# Shaping a minibinder against a DUF4313 protein

The target is a DUF4313 domain-containing protein from Anaerobutyricum hallii, or possibly just one domain of it. Our site is made mostly of loops, with the strand residues methionine and leucine among them and a little helix at one edge.

Here is the target: MNNKFTYTFLGNQYVLEIYKTSYINNGNLAISAVISETQESFDILTVNVDDLPYGMACLDTNNLPGIYEALMEAGLIYETGFTMKSGFNTYPVALFNVDELPELEVQN

We start from this 90-residue minibinder: PISLNAELLKITLVPFEDFGYILIKVEDEDGEIYSLIYIFEIDEDGIARLKPEGRSDQPLSDEEILEVAREFFDEFEERARERGYEFEIE

A model of the two together, with the target as the first chain:
């Protein structure tokens, strides 16, 4: 099972692990990333814009440049062709194979 | 709004263990391209059933989205059979 990918952010290369969870307010899919080496939280890779079918989520490409391409290259997402608008931003909708992803465990 | 004379540009089946998605791109008479996603469930016998719901990347009513699914259902069914699934409407 593969939940790891390499991502370069602000000139730094990270090996990230992704985990599935959900937004509290509406239950939408959320994808959380941690730094593989340290297990420290990196960021939530998704944006909670509007309801989406199971397995789909908007990616935060505005705050995380290149994240869509990095996840595609790693084979962790499928292209949907969908986008969603929120404010001045447009976010691509990605399809995750959520049955193959580990759940984010509640820590403390 | 999408025309009933839309052309199917691409169809992709994305199966998981007990459900999956059908992703399509269609072009209407005005050259406008729509991306639509539909959900199907896979039962214990491997029978796929299309759910009566979907989403579009452009504003379409629920009725319009379902009409597109009905228009291209034969293509959905053919693609599912190529993958080894049996597709039923109900």
């Amino acid at each position: 099972m593969n939940n790891k990918f390499t991502y370069t952010f602000l000139g730094n290369q990270y090996v990230l692990e992704i985990y599935k969870t959900s937004y509290i307010n509406n239950g939408n899919l959320a994808i959380s990333a941690v730094i593989s080496e340290t297990q420290e939280s990196f960021d939530i890779l998704t944006v909670n814009v509007d309801d989406l079918p199971y397995g789909m989520a908007c990616l935060d490409t505005n705050n995380l440049p290149g994240i869509y391409e990095a996840l595609m290259e790693a084979g962790l997402i499928y292209e949907t062709g969908f986008t969603m608008k929120s404010g001045f931003n447009t976010y691509p909708v990605a399809l995750f194979n959520v049955d193959e992803l580990p759940e984010l465990e509640v820590q403390n | 709004p999408i025309s009933l004379n839309a052309e199917l540009l691409k169809i992709t089946l994305v199966p998981f263990e007990d459900f999956g998605y059908i992703l399509i791109k269609v072009e209407d008479e005005d050259g406008e391209i729509y991306s639509l996603i539909y959900i199907f469930e896979i039962d214990e016998d491997g029978i796929a059933r299309l759910k009566p719901e979907g989403r579009s990347d452009q504003p379409l009513s629920d009725e319009e989205i379902l009409e597109v699914a009905r228009e291209f259902f034969d293509e959905f069914e053919e693609r599912a059979r190529e993958r080894g699934y049996e597709f039923e409407i109900e």

On the target, the loops supply Pro53, Tyr54, the stretch from Tyr78 to Phe82, Phe96 and Asn97. Met56 and Leu95 lie in strands, and Val98 and Asp99 are helical.

All the structures and outcomes we discuss come from computation, with none measured at the bench. Every mutation is in the binder, and each mutant is made from, and compared with, the best design so far.

## The sheet and its flanking loops

We begin with Y21L and I37V. The binder's Tyr21, on strand 2, hydrogen-bonds to the backbone of target Tyr54 and rests against Met56 and Leu95. Its Ile37, on strand 3, meets target Met56, Thr80 and Phe82. Predicted affinity is lower, and no reliable bound arrangement emerges. Leucine has no hydroxyl and valine has a shorter reach, so either could weaken this patch.

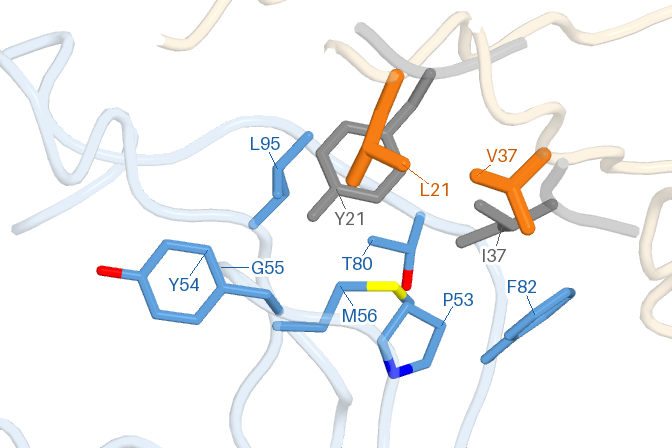
Y21L and I37V near target Tyr54, Met56, Phe82 and Leu95, with old side chains gray, new ones orange and target residues blue. The close-ups each come from a single predicted structure, whose polar contacts are dashed; the text goes by what most predictions agree on, which may be fewer bonds.

Next, F16D replaces a loop phenylalanine lying against target Leu95 and Asn97, while L36V shortens a strand residue that only grazes target Phe82. The pair is expected to reduce affinity, and the binder's placement becomes uncertain. Aspartate may be a poor neighbor for the target's nonpolar Leu95 and acidic Asp99.

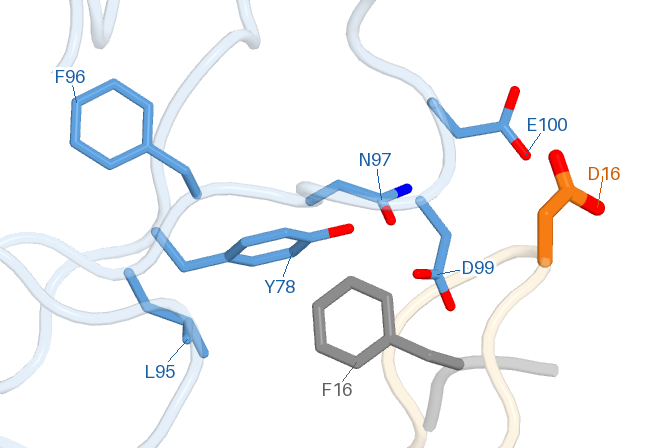
F16D beside target Leu95, Asn97 and Asp99.

What if both aromatic positions stay hydrophobic? F16L removes the ring next to target Leu95 and Asn97, and Y21M removes the one that hydrogen-bonds to target Tyr54. This is predicted to impair binding, again without a dependable complex. Hydrophobicity alone seems insufficient at one or both positions.

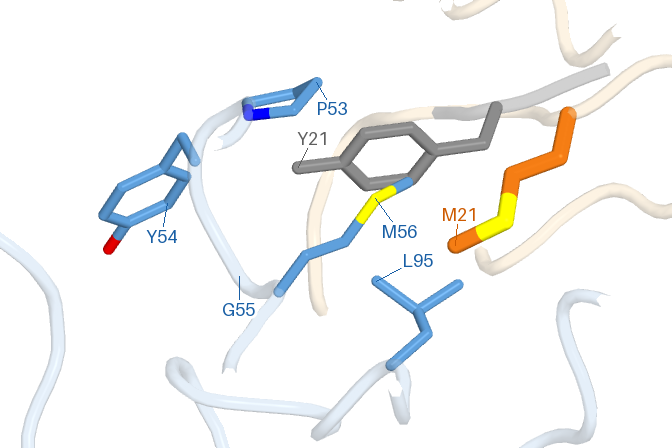
Y21M near target Tyr54, Met56 and Leu95.

I37A trims the side chain that spans target Met56, Thr80 and Phe82, and D57E lengthens a loop residue that also touches Phe82. The mutant has lower predicted affinity and no clear docking position. Alanine plausibly leaves a hollow, although the glutamate could contribute too.

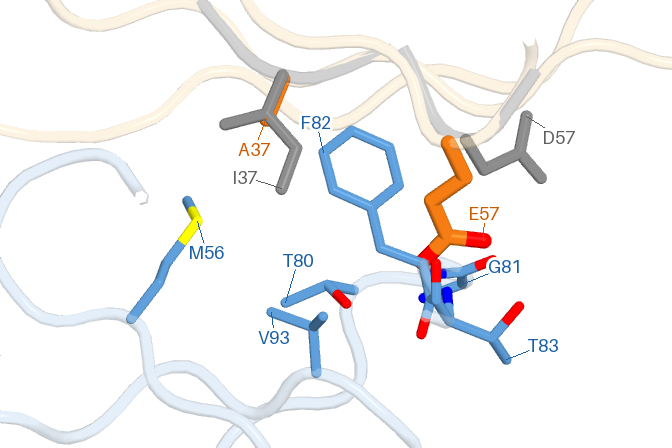
I37A and D57E near target Met56, Thr80 and Phe82.

Now take V14A with R55L. The binder's Val14, on strand 1, nestles against target Tyr78 and Leu95, and its loop residue Arg55 leans on target Pro53 and Phe82. These mutations are expected to reduce affinity, leaving the binding geometry unresolved. Losing valine's methyl groups may loosen the packing, but we cannot separate that from the leucine's effect.

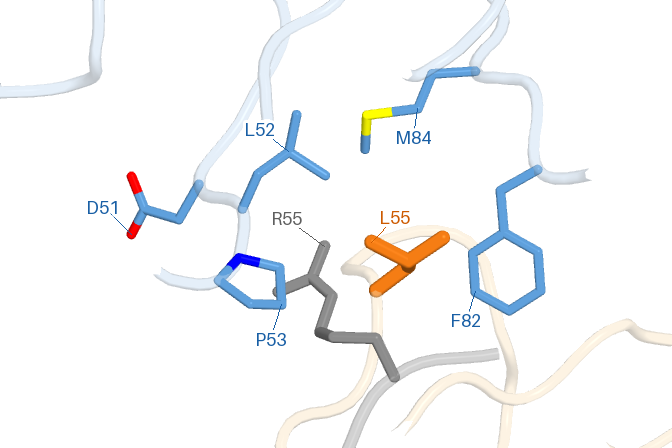
R55L beside target Pro53 and Phe82.

## The second and third strands

F19N removes a strand 2 ring that touches target Tyr54, and I37L reshapes the side chain facing target Met56, Thr80 and Phe82. Predicted affinity is essentially unchanged. Asn19 makes no lasting contact, and Leu37 keeps Met56 and Phe82 but lets go of Thr80. Meanwhile the binder's Phe16 and Tyr21 settle against target Tyr54, and its Thr12 against Tyr78, which may compensate. We keep the starting design.

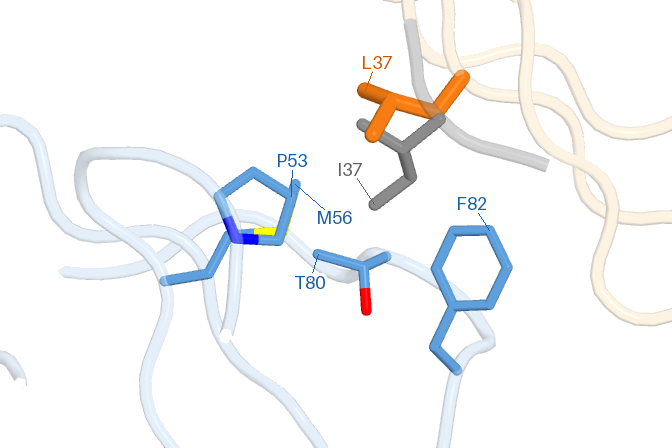
I37L among target Met56, Thr80 and Phe82.

L23A shortens a strand 2 residue lying against target Thr80, while R55Q alters the one on target Pro53 and Phe82. Together they are predicted to impair binding, and the complex cannot be modelled with confidence. Both new side chains are smaller, so lost packing is a reasonable guess.

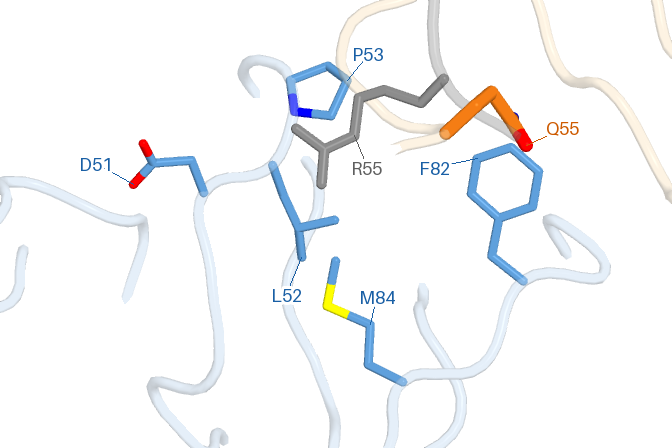
R55Q near target Pro53 and Phe82.

## Opposite Gly81

The binder's Ser35, on strand 3, sits against target Gly81 and Phe82. S35M enlarges it, and I39L changes a residue with no regular target contact. Predicted affinity is lower, with no convincing placement. Because glycine has no side chain, the binder approaches the target's backbone here, and methionine may be too long for the space.

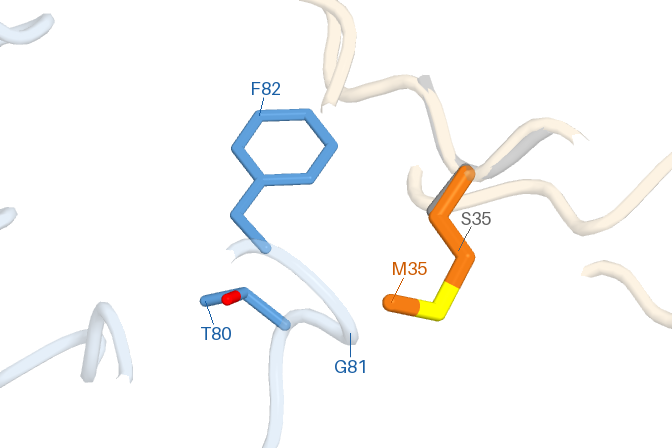
S35M facing target Thr80, Gly81 and Phe82.

S35N changes that same serine against target Gly81 and Phe82, and comes with K10R, at a strand 1 lysine that has no stable partner on the target. This mutant is expected to enhance affinity greatly, and it becomes the best design so far.

Arg10 forms a salt bridge with target Glu79, and Asn35 lies against Thr80 and Gly81. Arginine's broad charged tip suits a carboxylate, and a compact amide may suit the exposed backbone, so either could be responsible. Other contacts adjust as well. The binder's Thr12 gains target Tyr78, and its Phe16 and Tyr21 pack against Tyr54. Phe16 leaves target Leu95, while Leu23 and Ile37 ease away from Thr80.

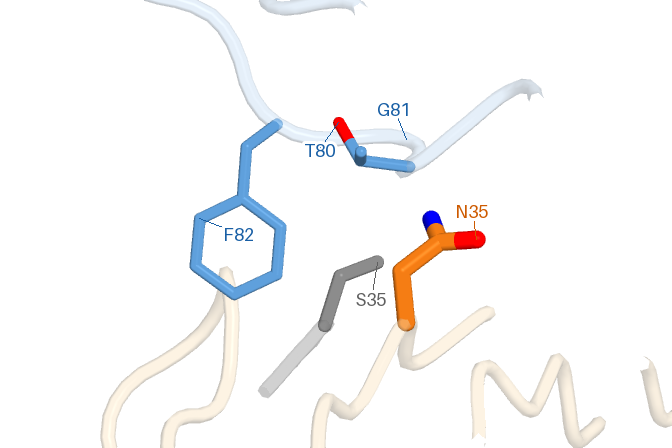
S35N next to target Thr80, Gly81 and Phe82.

## The loop over Phe82

With K10R and S35N in place, the binder's Arg55 rests on target Phe82. We make R55I together with D62K, which reverses a charge in the first helix, away from any steady contact. Predicted affinity is higher, so both mutations are carried forward. Ile55 stays on Phe82, the binder's Asn35 now touches that ring too, and Lys62 remains unengaged. A branched hydrocarbon may fit the ring well, or the lysine may favor this acidic target from a distance.

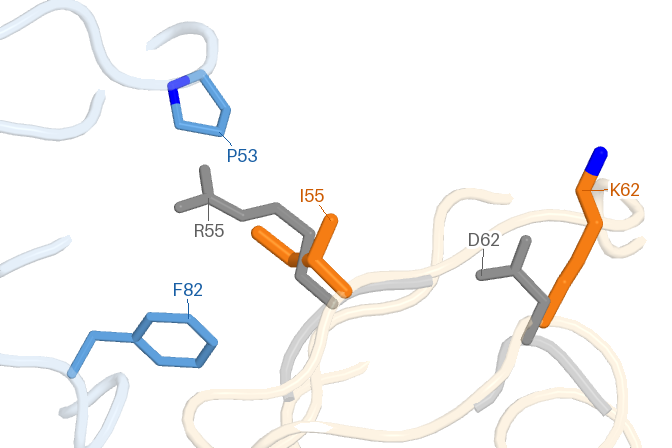
R55I and D62K, with target Pro53 and Phe82.

I55R then restores arginine at the position touching target Phe82, alongside F87L in strand 5, which has no consistent target contact. The combination is predicted to impair binding severely, and no trustworthy complex results. Arginine served in earlier designs, so the loss may also involve Phe87, perhaps through the binder's own fold.

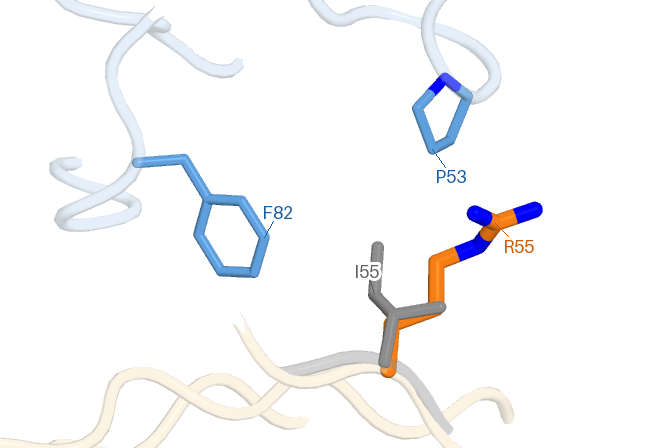
I55R near target Pro53 and Phe82.

The same I55R mutation, opposite target Phe82, is now paired with E17T, at a loop residue that just brushes target Asp99. Predicted affinity is far lower, and the placement is again uncertain. The shared loss of Ile55 suggests that it matters here, though neither mutant tests it alone.

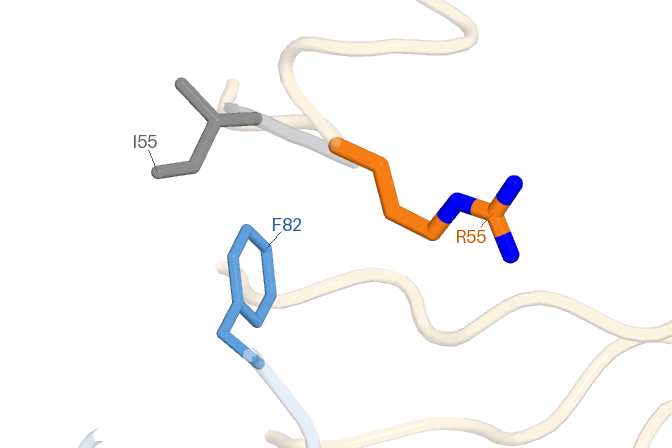
I55R beside target Phe82.

## The Glu79 side and the periphery

In the best design so far, Lys25 on strand 2 forms a salt bridge with target Glu79. K25R keeps its charge, and D74P changes a helix residue with no persistent target contact. This is expected to reduce affinity sharply, and the bound geometry is unclear. Proline cannot donate a backbone hydrogen bond and may disrupt the helix.

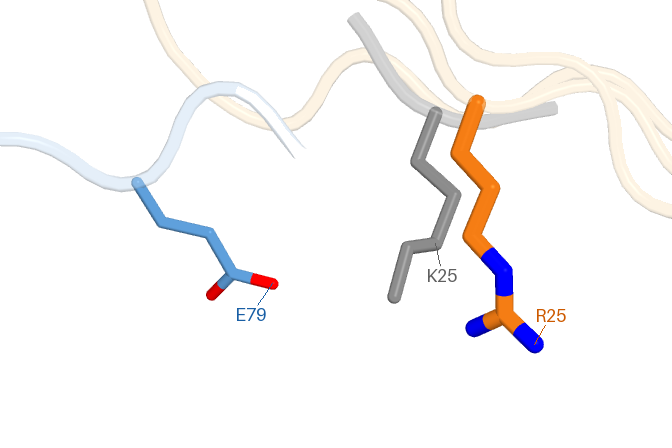
K25R near target Glu79.

We try K25R at that salt bridge again, now with L36F, which enlarges a residue skimming target Phe82. The mutant is predicted to impair binding. Yet Arg25 still pairs with Glu79 and Phe36 still only skims Phe82, so the contacts do not explain the decline.

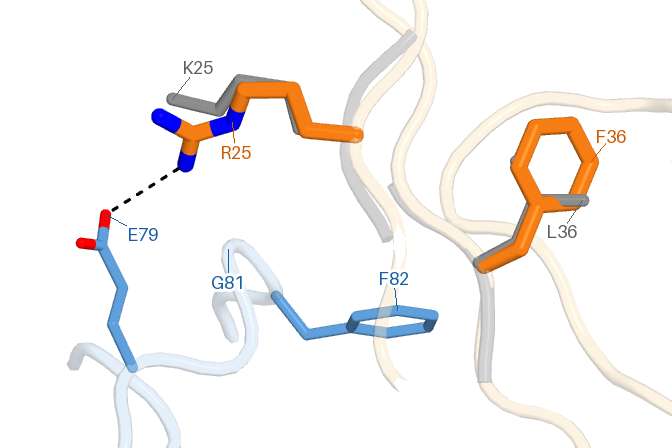
K25R and L36F near target Glu79, Gly81 and Phe82.

Y38F on strand 3 and K51P in a loop both alter residues without steady target contacts. Predicted affinity is much lower. Neither new residue engages the target, so the cause is presumably indirect, perhaps a lost internal hydrogen bond or a stiffened loop.

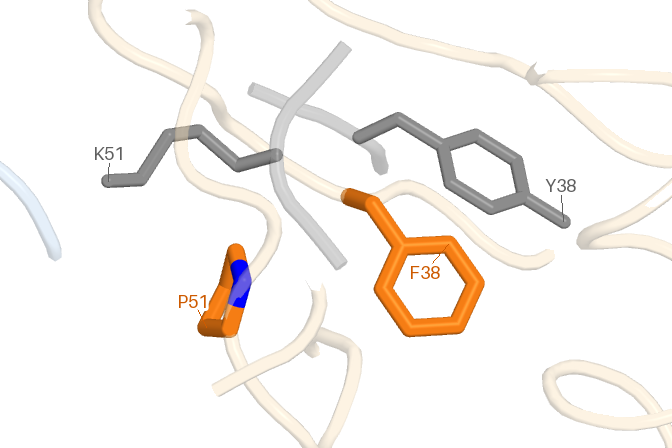
Y38F and K51P, with no target residue close enough to be drawn.

K25R, at the lysine paired with target Glu79, now accompanies E53D, in a binder loop residue with no lasting target partner. The pair is expected to reduce affinity substantially. The binder shifts, Arg25 loses the salt bridge, and Asp53 finds no partner. Its Phe16 also leaves target Asn97, and Tyr21 stops packing against Tyr54. Arginine held the bridge in an earlier mutant, so it need not cause this shift by itself.

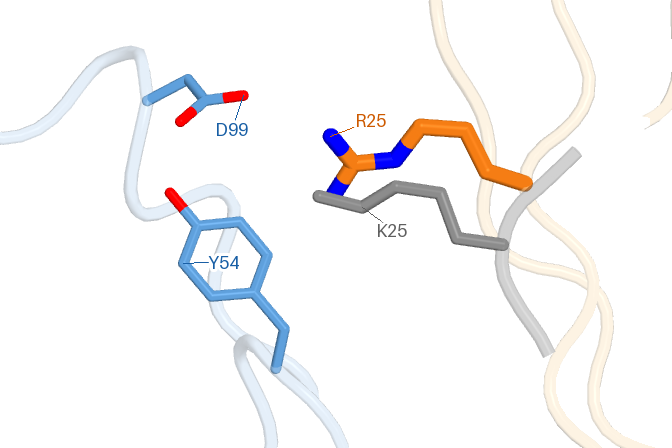
K25R, with target Tyr54 and Asp99.

T12V removes the hydroxyl from a strand 1 residue against target Tyr78. L23H changes a leucine that lightly touches target Met56, Leu95 and the stretch from Tyr78 to Thr80. These mutations are predicted to impair binding strongly, with no reliable complex. A polar ring may fit poorly in this partly nonpolar space, though the valine could share the blame.

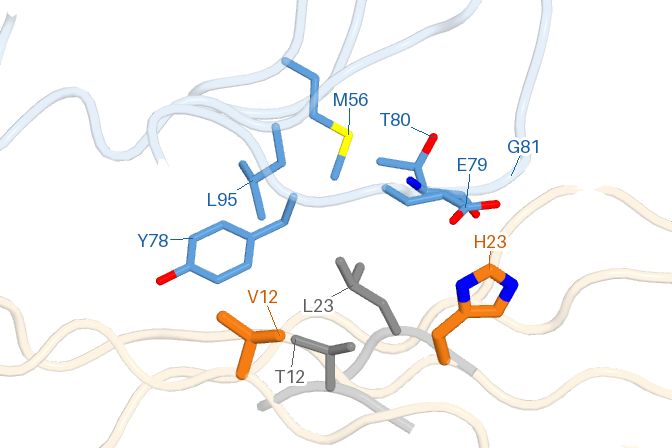
T12V and L23H near target Met56, Tyr78, Thr80 and Leu95.

## The interface as a whole

The best design overall carries K10R, S35N, R55I and D62K. Its predicted affinity is far higher than the starting design's, and its interface is modelled with confidence.

Its sequence is: PISLNAELLRITLVPFEDFGYILIKVEDEDGEIYNLIYIFEIDEDGIARLKPEGISDQPLSKEEILEVAREFFDEFEERARERGYEFEIE

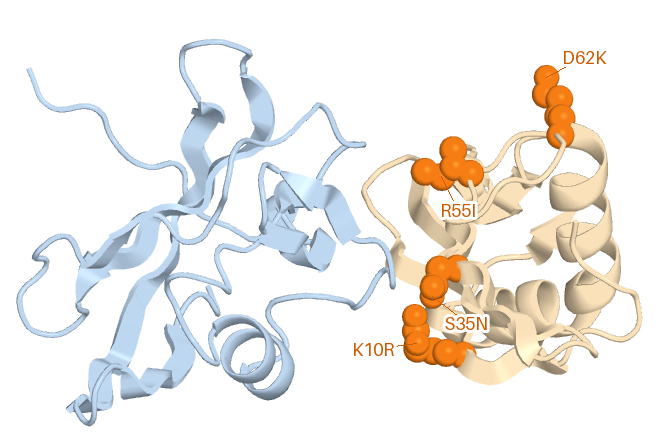
The final complex, with the target pale blue, the binder pale orange and side chains that differ from the start as orange spheres.

So what does this target want? Since the mutations came in pairs, our reading of any single position is an inference.

The predictions favor a hydrophobic center. Binder Val14 covers target Tyr78 and Leu95, with Thr12 also on Tyr78. Position 37 seems to need isoleucine or leucine against target Met56 and Phe82. Binder Tyr21 supplies both a ring for target Pro53, Tyr54, Met56 and Leu95 and a hydrogen bond to the Tyr54 backbone. Aromatic Phe16 lies along target Tyr54, Asn97 and Asp99, while Phe19 appears more dispensable.

Around that center, they favor positive charge facing target Glu79, as Arg10 and Lys25, and a compact polar Asn35 over target Gly81 and Phe82. Binder Ile55 and Asp57 complete the packing on Phe82.

The predictions argue against shrinking the central side chains, giving up the rings at binder positions 16 and 21, or placing methionine at 35 or histidine at 23. They also counsel against arginine at 25, a return to arginine at 55, and new prolines, even away from the interface.